Interviewer: The target is an acylphosphatase-like domain-containing protein from Parabasalia.

Its sequence, possibly a single domain, is: MSATAYFTFHGHVQYAMFRQTIMRGAIKRGIEAGATNCTDDKNKVIATFRGDRAKIDDLVKTIGSGEVLNSWKAQVTSYEENKEGKAIEEHEVTNQNVDTIKWPGEVEIYIC

The starting nanobody, numbered sequentially, is: EVQLVESGGGLVQAGGSLRLSCVASGISAYLEMMAWYRQPPGNERDWVATIAGDMTKYADSVKGRFTVSRDNAKNTLYLQMNSLEPEDTATYYCWDQNPLIWGQGTLVTVSS

In silico complex, binder last:
Amino acid sequence: MSATAYFTFHGHVQYAMFRQTIMRGAIKRGIEAGATNCTDDKNKVIATFRGDRAKIDDLVKTIGSGEVLNSWKAQVTSYEENKEGKAIEEHEVTNQNVDTIKWPGEVEIYIC
Amino acid sequence: EVQLVESGGGLVQAGGSLRLSCVASGISAYLEMMAWYRQPPGNERDWVATIAGDMTKYADSVKGRFTVSRDNAKNTLYLQMNSLEPEDTATYYCWDQNPLIWGQGTLVTVSS
Repeated sequence: MSATAYFTFHGHVQYAMFRQTIMRGAIKRGIEAGATNCTDDKNKVIATFRGDRAKIDDLVKTIGSGEVLNSWKAQVTSYEENKEGKAIEEHEVTNQNVDTIKWPGEVEIYIC
Repeated sequence: EVQLVESGGGLVQAGGSLRLSCVASGISAYLEMMAWYRQPPGNERDWVATIAGDMTKYADSVKGRFTVSRDNAKNTLYLQMNSLEPEDTATYYCWDQNPLIWGQGTLVTVSS
């Protein structure tokens, strides 16, 4: 059963390899994802997920746990589900491009 | 419009040192994550070093020899390169995450 869900994540989520961390968690679960840094707030990322709702909820709960997620110290302080958002293809980072982006460093992911 | 301008490249003997500068002109105050990349002749552009807030990260090939730093008052990113080897020969590029832009590059040639 496929669903599309939109989320906003708040915290240390820009400049911390957070969008890449989301994509690794999505790939692990076989769901599609896209994420974009909000230009108006350096502590805010918007994301769209598509796939099994239970797997989407598991990913969101995991990355939104409040724990430090990776070696760049990405950490979510709060999140909310939105009624609408960007299509996955409109996001800066997606499952499809995460391995082709020239990231400005390597990351060790602790939790995804 | 923001521009990144690299300087400080040139010819240097193996074992020598060189300091690259990257001046950001037309700047907003929002330079949170910047990096150095390099493109050896006939090869792909490779990541070298990143500064994000107070955190610095380095490619394994340059750890202990190169130091990235910045002067936010001058909107300038630096790369101090010590113990240079012929394999360090490349065009070095400055990169900024937001805005997402590249500099024009500065050539470093390390002779044996």

Designer: Every structure and outcome here is a model's prediction, plausible but unverified by experiment.

Interviewer: Can you tell me how binding shifts, if at all, with K57I in the binder's CDR2?

Designer: Predicted binding shifts sharply downward. The lysine hydrogen-bonds to the backbone of target S71 and rests against target W72. Isoleucine cannot form that bond, and the model finds no reliable placement for this candidate.

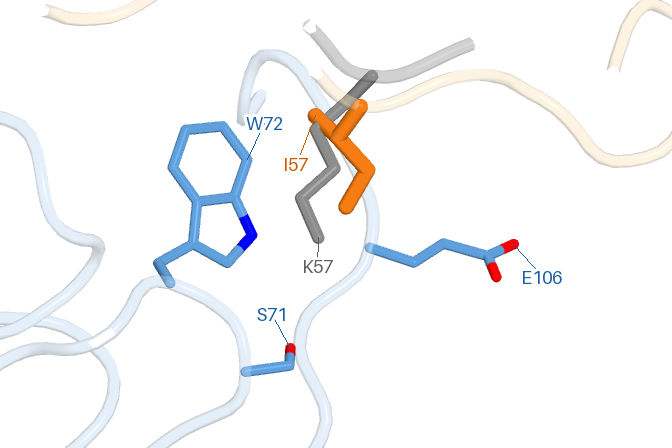
K57I near target S71, W72 and E106, with the old side chain gray, the new one orange and target residues blue. Here and below, any dashes link polar atoms that lie close in one sampled model; the discussion ignores those that don't recur across predictions.

Interviewer: Does K57W raise, lower or preserve binding?

Designer: It lowers predicted binding greatly, again leaving the placement uncertain. Neither replacement keeps lysine's flexible reach or positive charge, so these may matter here. The starting design remains our template, the best so far.

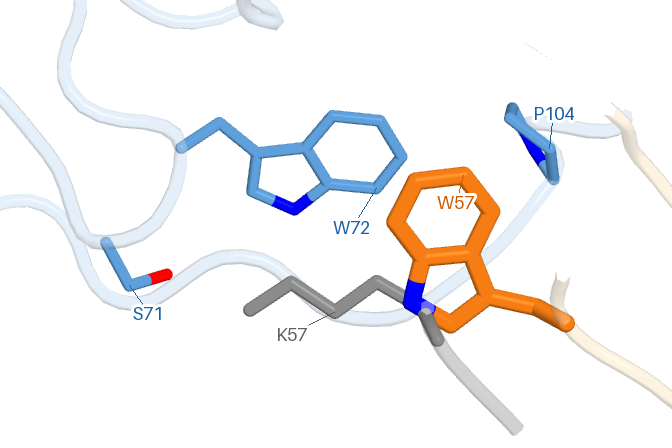
K57W with target S71, W72 and P104.

Interviewer: How does Q97E, in CDR3, alter recognition of the target?

Designer: Predicted recognition improves, and this candidate becomes the template. Glutamine simply lies against target Y15. Glutamate keeps that contact, hydrogen-bonds to target N37 and the Y15 backbone, and forms a salt bridge with target R19. Binder N98 also gains a bond to target Q14, although K57 loses its bond to target S71. Pairing an acid with the arginine probably drives the gain.

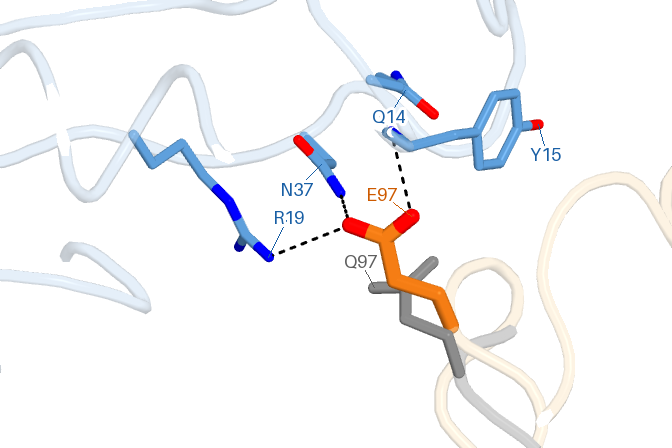
Q97E with target Q14, Y15, R19 and N37.

Interviewer: How does binding shift with W95H, also in CDR3?

Designer: It is predicted to fall steeply, with no dependable binding position. Tryptophan's broad ring sits against target P104, and the smaller, more polar histidine probably covers that proline poorly.

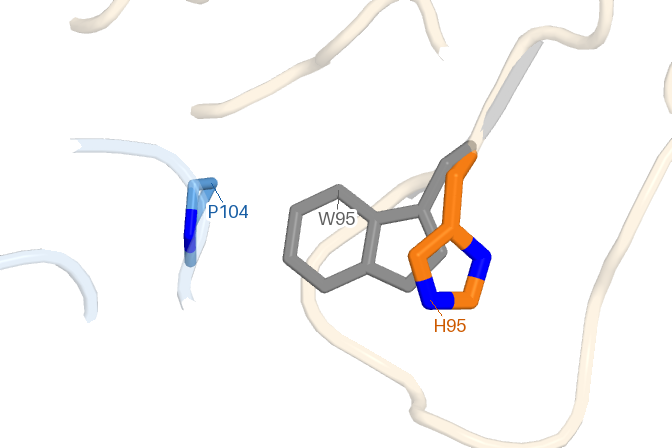
W95H laid onto the template's pose, beside target P104.

Interviewer: Does G53D, in CDR2, strengthen or weaken binding?

Designer: It weakens predicted binding. Glycine has no lasting target contact, and aspartate only grazes target H12. The contacts don't explain the loss.

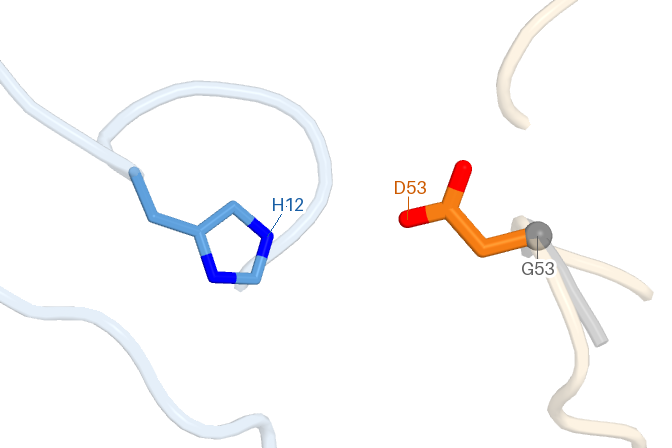
G53D with target H12.

Interviewer: What does A52H, next door, do to recognition?

Designer: Predicted recognition worsens greatly. Alanine just brushes target W72, and with histidine the model cannot settle on a complex. There may be room for only a small side chain.

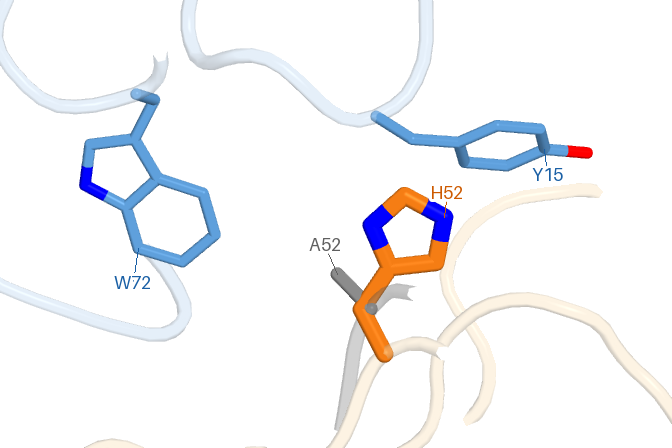
A52H with target Y15 and W72.

Interviewer: Which way does binding move with T50D, in the same loop?

Designer: Far downward in the prediction, with no trustworthy pose. Threonine nestles against target W72 and P104 and hydrogen-bonds to the P104 backbone. Aspartate lacks its methyl and hydroxyl, and probably puts a charge in an unwelcoming spot.

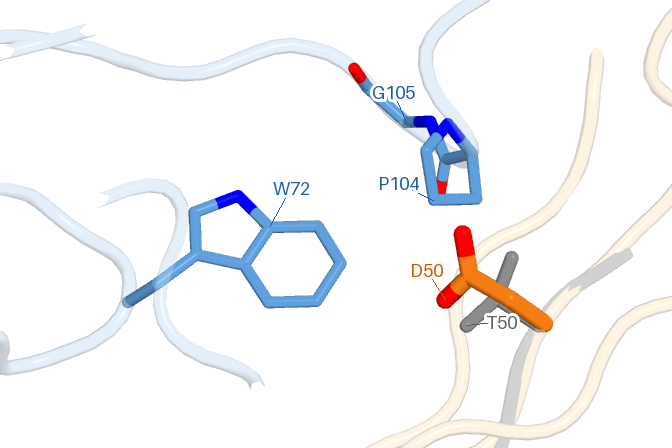
T50D laid onto the template's pose, with target W72, P104 and G105.

Interviewer: Does E32I, in CDR1, raise, lower or preserve binding?

Designer: It raises predicted binding, and joins Q97E in the template. Both residues touch target Y15 and K42, but isoleucine gives up the salt bridge to K42. Hydrophobic contact with the tyrosine ring and lysine's carbon chain seems worth more than that charge pair.

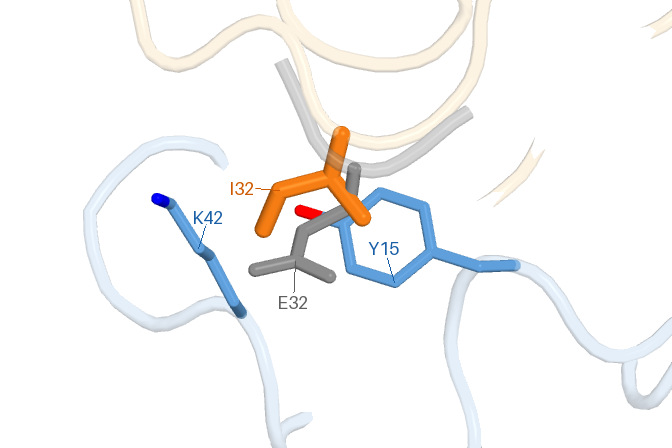
E32I with target Y15 and K42.

Interviewer: How does N98Q, in CDR3, alter recognition?

Designer: Predicted recognition worsens. Asparagine hydrogen-bonds to target Q14 and the backbone of target C38, whereas glutamine retains only the contact with target Y15. Binder E97 also loses its bond to the Y15 backbone. The longer side chain may fit less easily here.

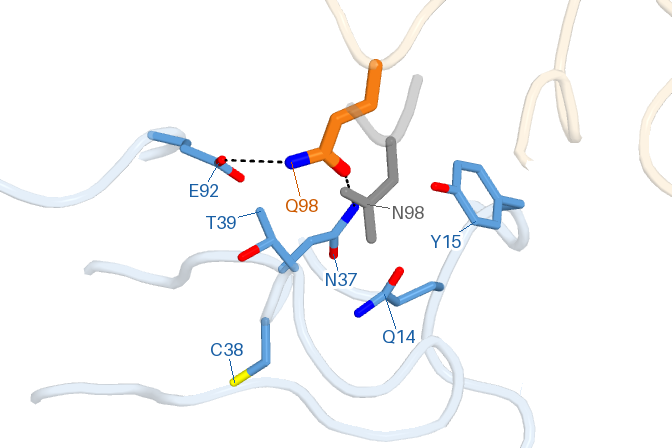
N98Q with target Q14, Y15, N37 and C38.

Interviewer: How does binding shift with I32Y?

Designer: Sharply downward, the model predicts. Tyrosine still meets target Y15 but no longer K42. Binder E97 loses its bond to the Y15 backbone, and binder D46 its salt bridge with target K102. The ring may be too bulky.

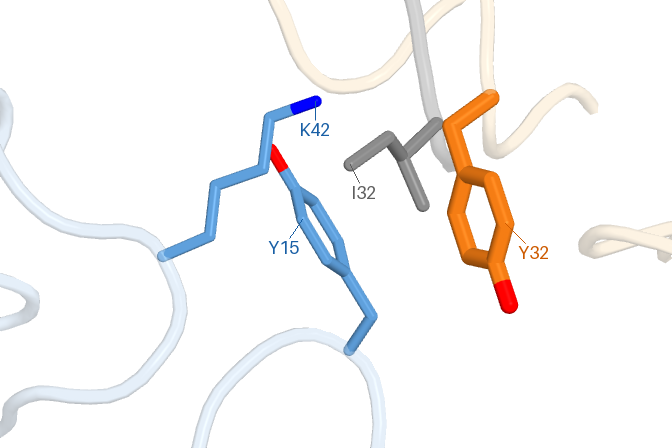
I32Y with target Y15 and K42.

Interviewer: Does I32A raise or lower binding?

Designer: It lowers predicted binding. Alanine touches target Y15 but falls short of K42. A medium-sized hydrophobic side chain appears to bridge them best, so the template keeps isoleucine.

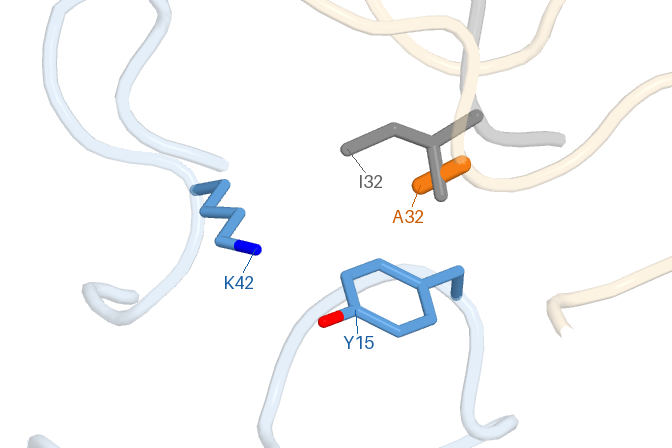
I32A with target Y15 and K42.

Interviewer: How does M55I, in CDR2, affect recognition?

Designer: Recognition is predicted to worsen. Both side chains lean on target W72, so the contacts offer no explanation. Flexible methionine may follow the ring better than branched isoleucine.

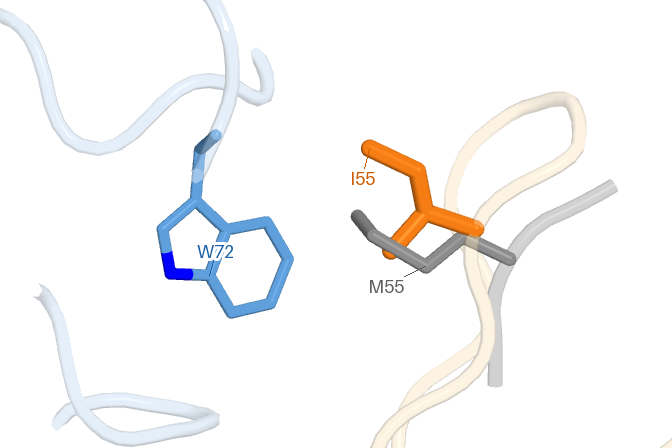
M55I with target W72.

Interviewer: Does binding shift with M33G, in CDR1?

Designer: Predicted binding shifts strongly upward, making this the template. Methionine lies against target Y15 and W72, while glycine makes no persistent contact. However, binder D96 now hydrogen-bonds to Y15, and the backbone of binder N98 to target K42. Removing the side chain probably lets CDR3 settle more favorably.

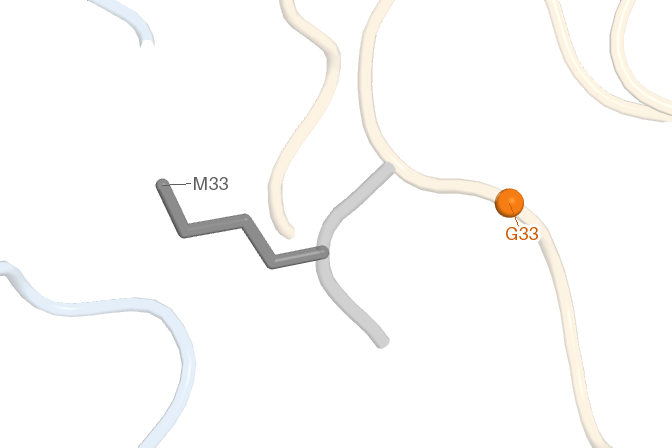
M33G, with the old binder laid onto the new pose.

Interviewer: Does N98G raise, lower or preserve binding?

Designer: It raises predicted binding and is carried forward. Asparagine's contacts, including bonds to target Q14, Y15, C38 and K42, give way to bonds from glycine's backbone to target R19 and N37. The pose shifts: binder S28 and Y30 engage target Y15, and binder Y37 bonds to the backbone of target W103, while salt bridges to target K102 disappear. Since glutamine does worse and glycine better, smallness and flexibility may be what helps.

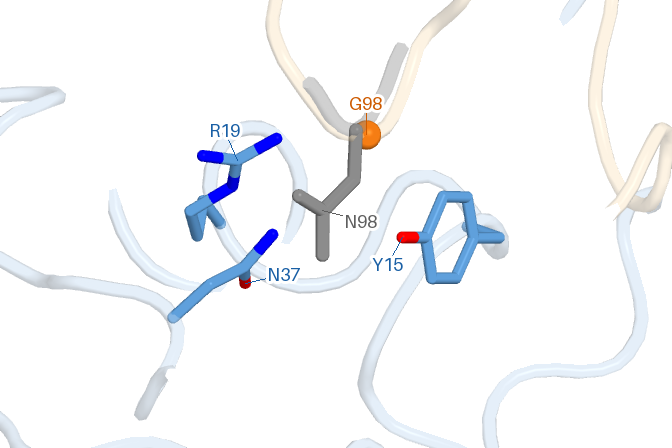
N98G with target Y15, R19 and N37, the old binder laid onto the new pose.

Interviewer: How does G33F alter recognition?

Designer: Predicted recognition worsens greatly. Glycine only skims target Y15 and W72, whereas phenylalanine presses against both, plus target A16, M17 and P104. Yet binder S28 loses its backbone bond to Y15, and Y30 its contact with target K42. Like methionine, the ring probably obstructs a better overall fit.

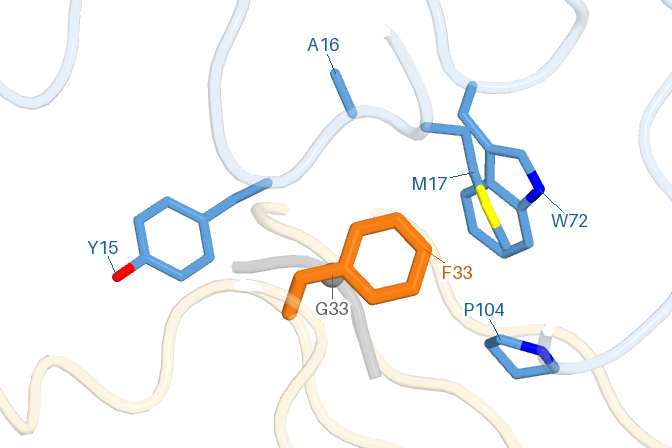
G33F with target Y15, A16, M17, W72 and P104.

Interviewer: How does binding shift with A35I, also in CDR1?

Designer: It drops heavily in the prediction. Isoleucine makes fuller contact with target P104 than alanine does, but binder Y37 loses that proline, T50 loses target E106, and S28 its bond to target Y15. The added bulk seems to displace useful contacts.

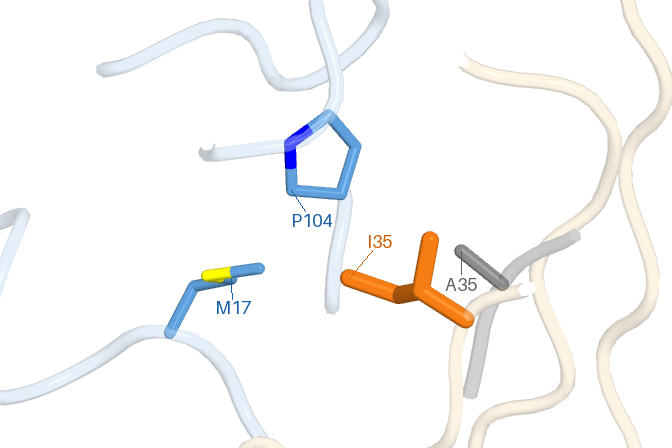
A35I with target M17 and P104.

Interviewer: Does A52I strengthen or weaken binding?

Designer: It weakens predicted binding greatly. Both residues contact target W72, but the interface rearranges. Despite gains for CDR3, binder S28 and Y30 let go of target Y15, and binder Y37 of target P104. As with histidine, size is the likely problem.

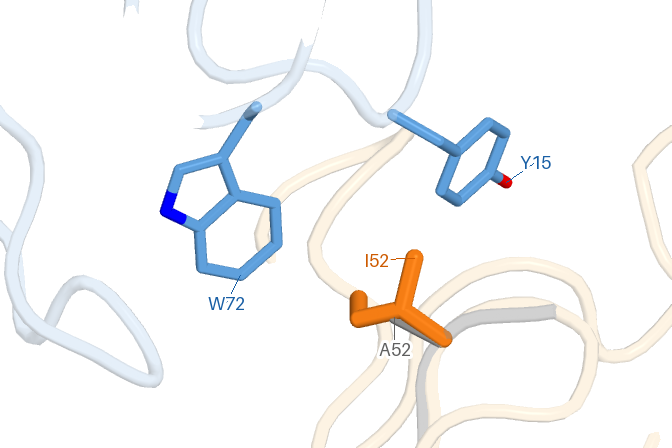
A52I with target Y15 and W72, the old binder laid onto the new pose.

Interviewer: Which design is best overall?

Designer: The one combining E32I, M33G, Q97E and N98G. It is predicted to bind far better than the start, and the model is confident of its interface.

Its sequence is: EVQLVESGGGLVQAGGSLRLSCVASGISAYLIGMAWYRQPPGNERDWVATIAGDMTKYADSVKGRFTVSRDNAKNTLYLQMNSLEPEDTATYYCWDEGPLIWGQGTLVTVSS

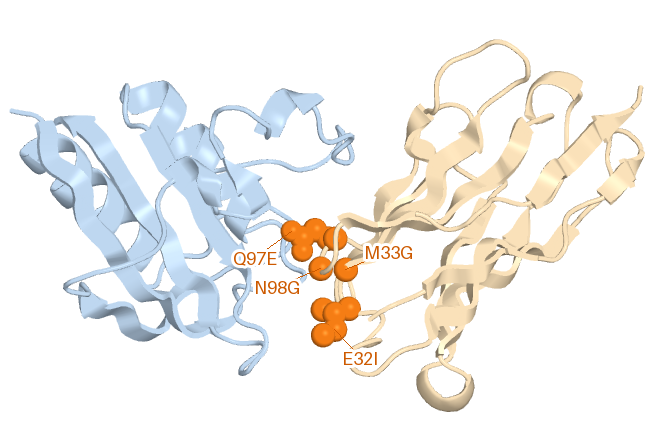
The final complex, with the target pale blue, the binder pale orange and the changed side chains as orange spheres.

Interviewer: What does this target want from a binder?

Designer: The predictions favor an acid at binder position 97, pairing with target R19 and bonding to the backbone of target Y15, A16 and M17. They favor medium-sized hydrophobic I32 against target Y15, supported by binder S28 and Y30. Binder W95, Y37 and W47 supply aromatic cover for target P104. Small A52, hydroxyl-bearing T50 and flexible M55 meet target W72, while T50 and K57 reach target E106.

They also favor leaving space, with glycine at binder positions 33 and 98 and alanine at 35 and 52. They argue against added bulk there, tyrosine or alanine at 32, aspartate at 50 or 53, isoleucine at 55, histidine at 95, and hydrophobic replacements for K57. In these models, a side chain that touches more of the target can still spoil the fit of its neighbors.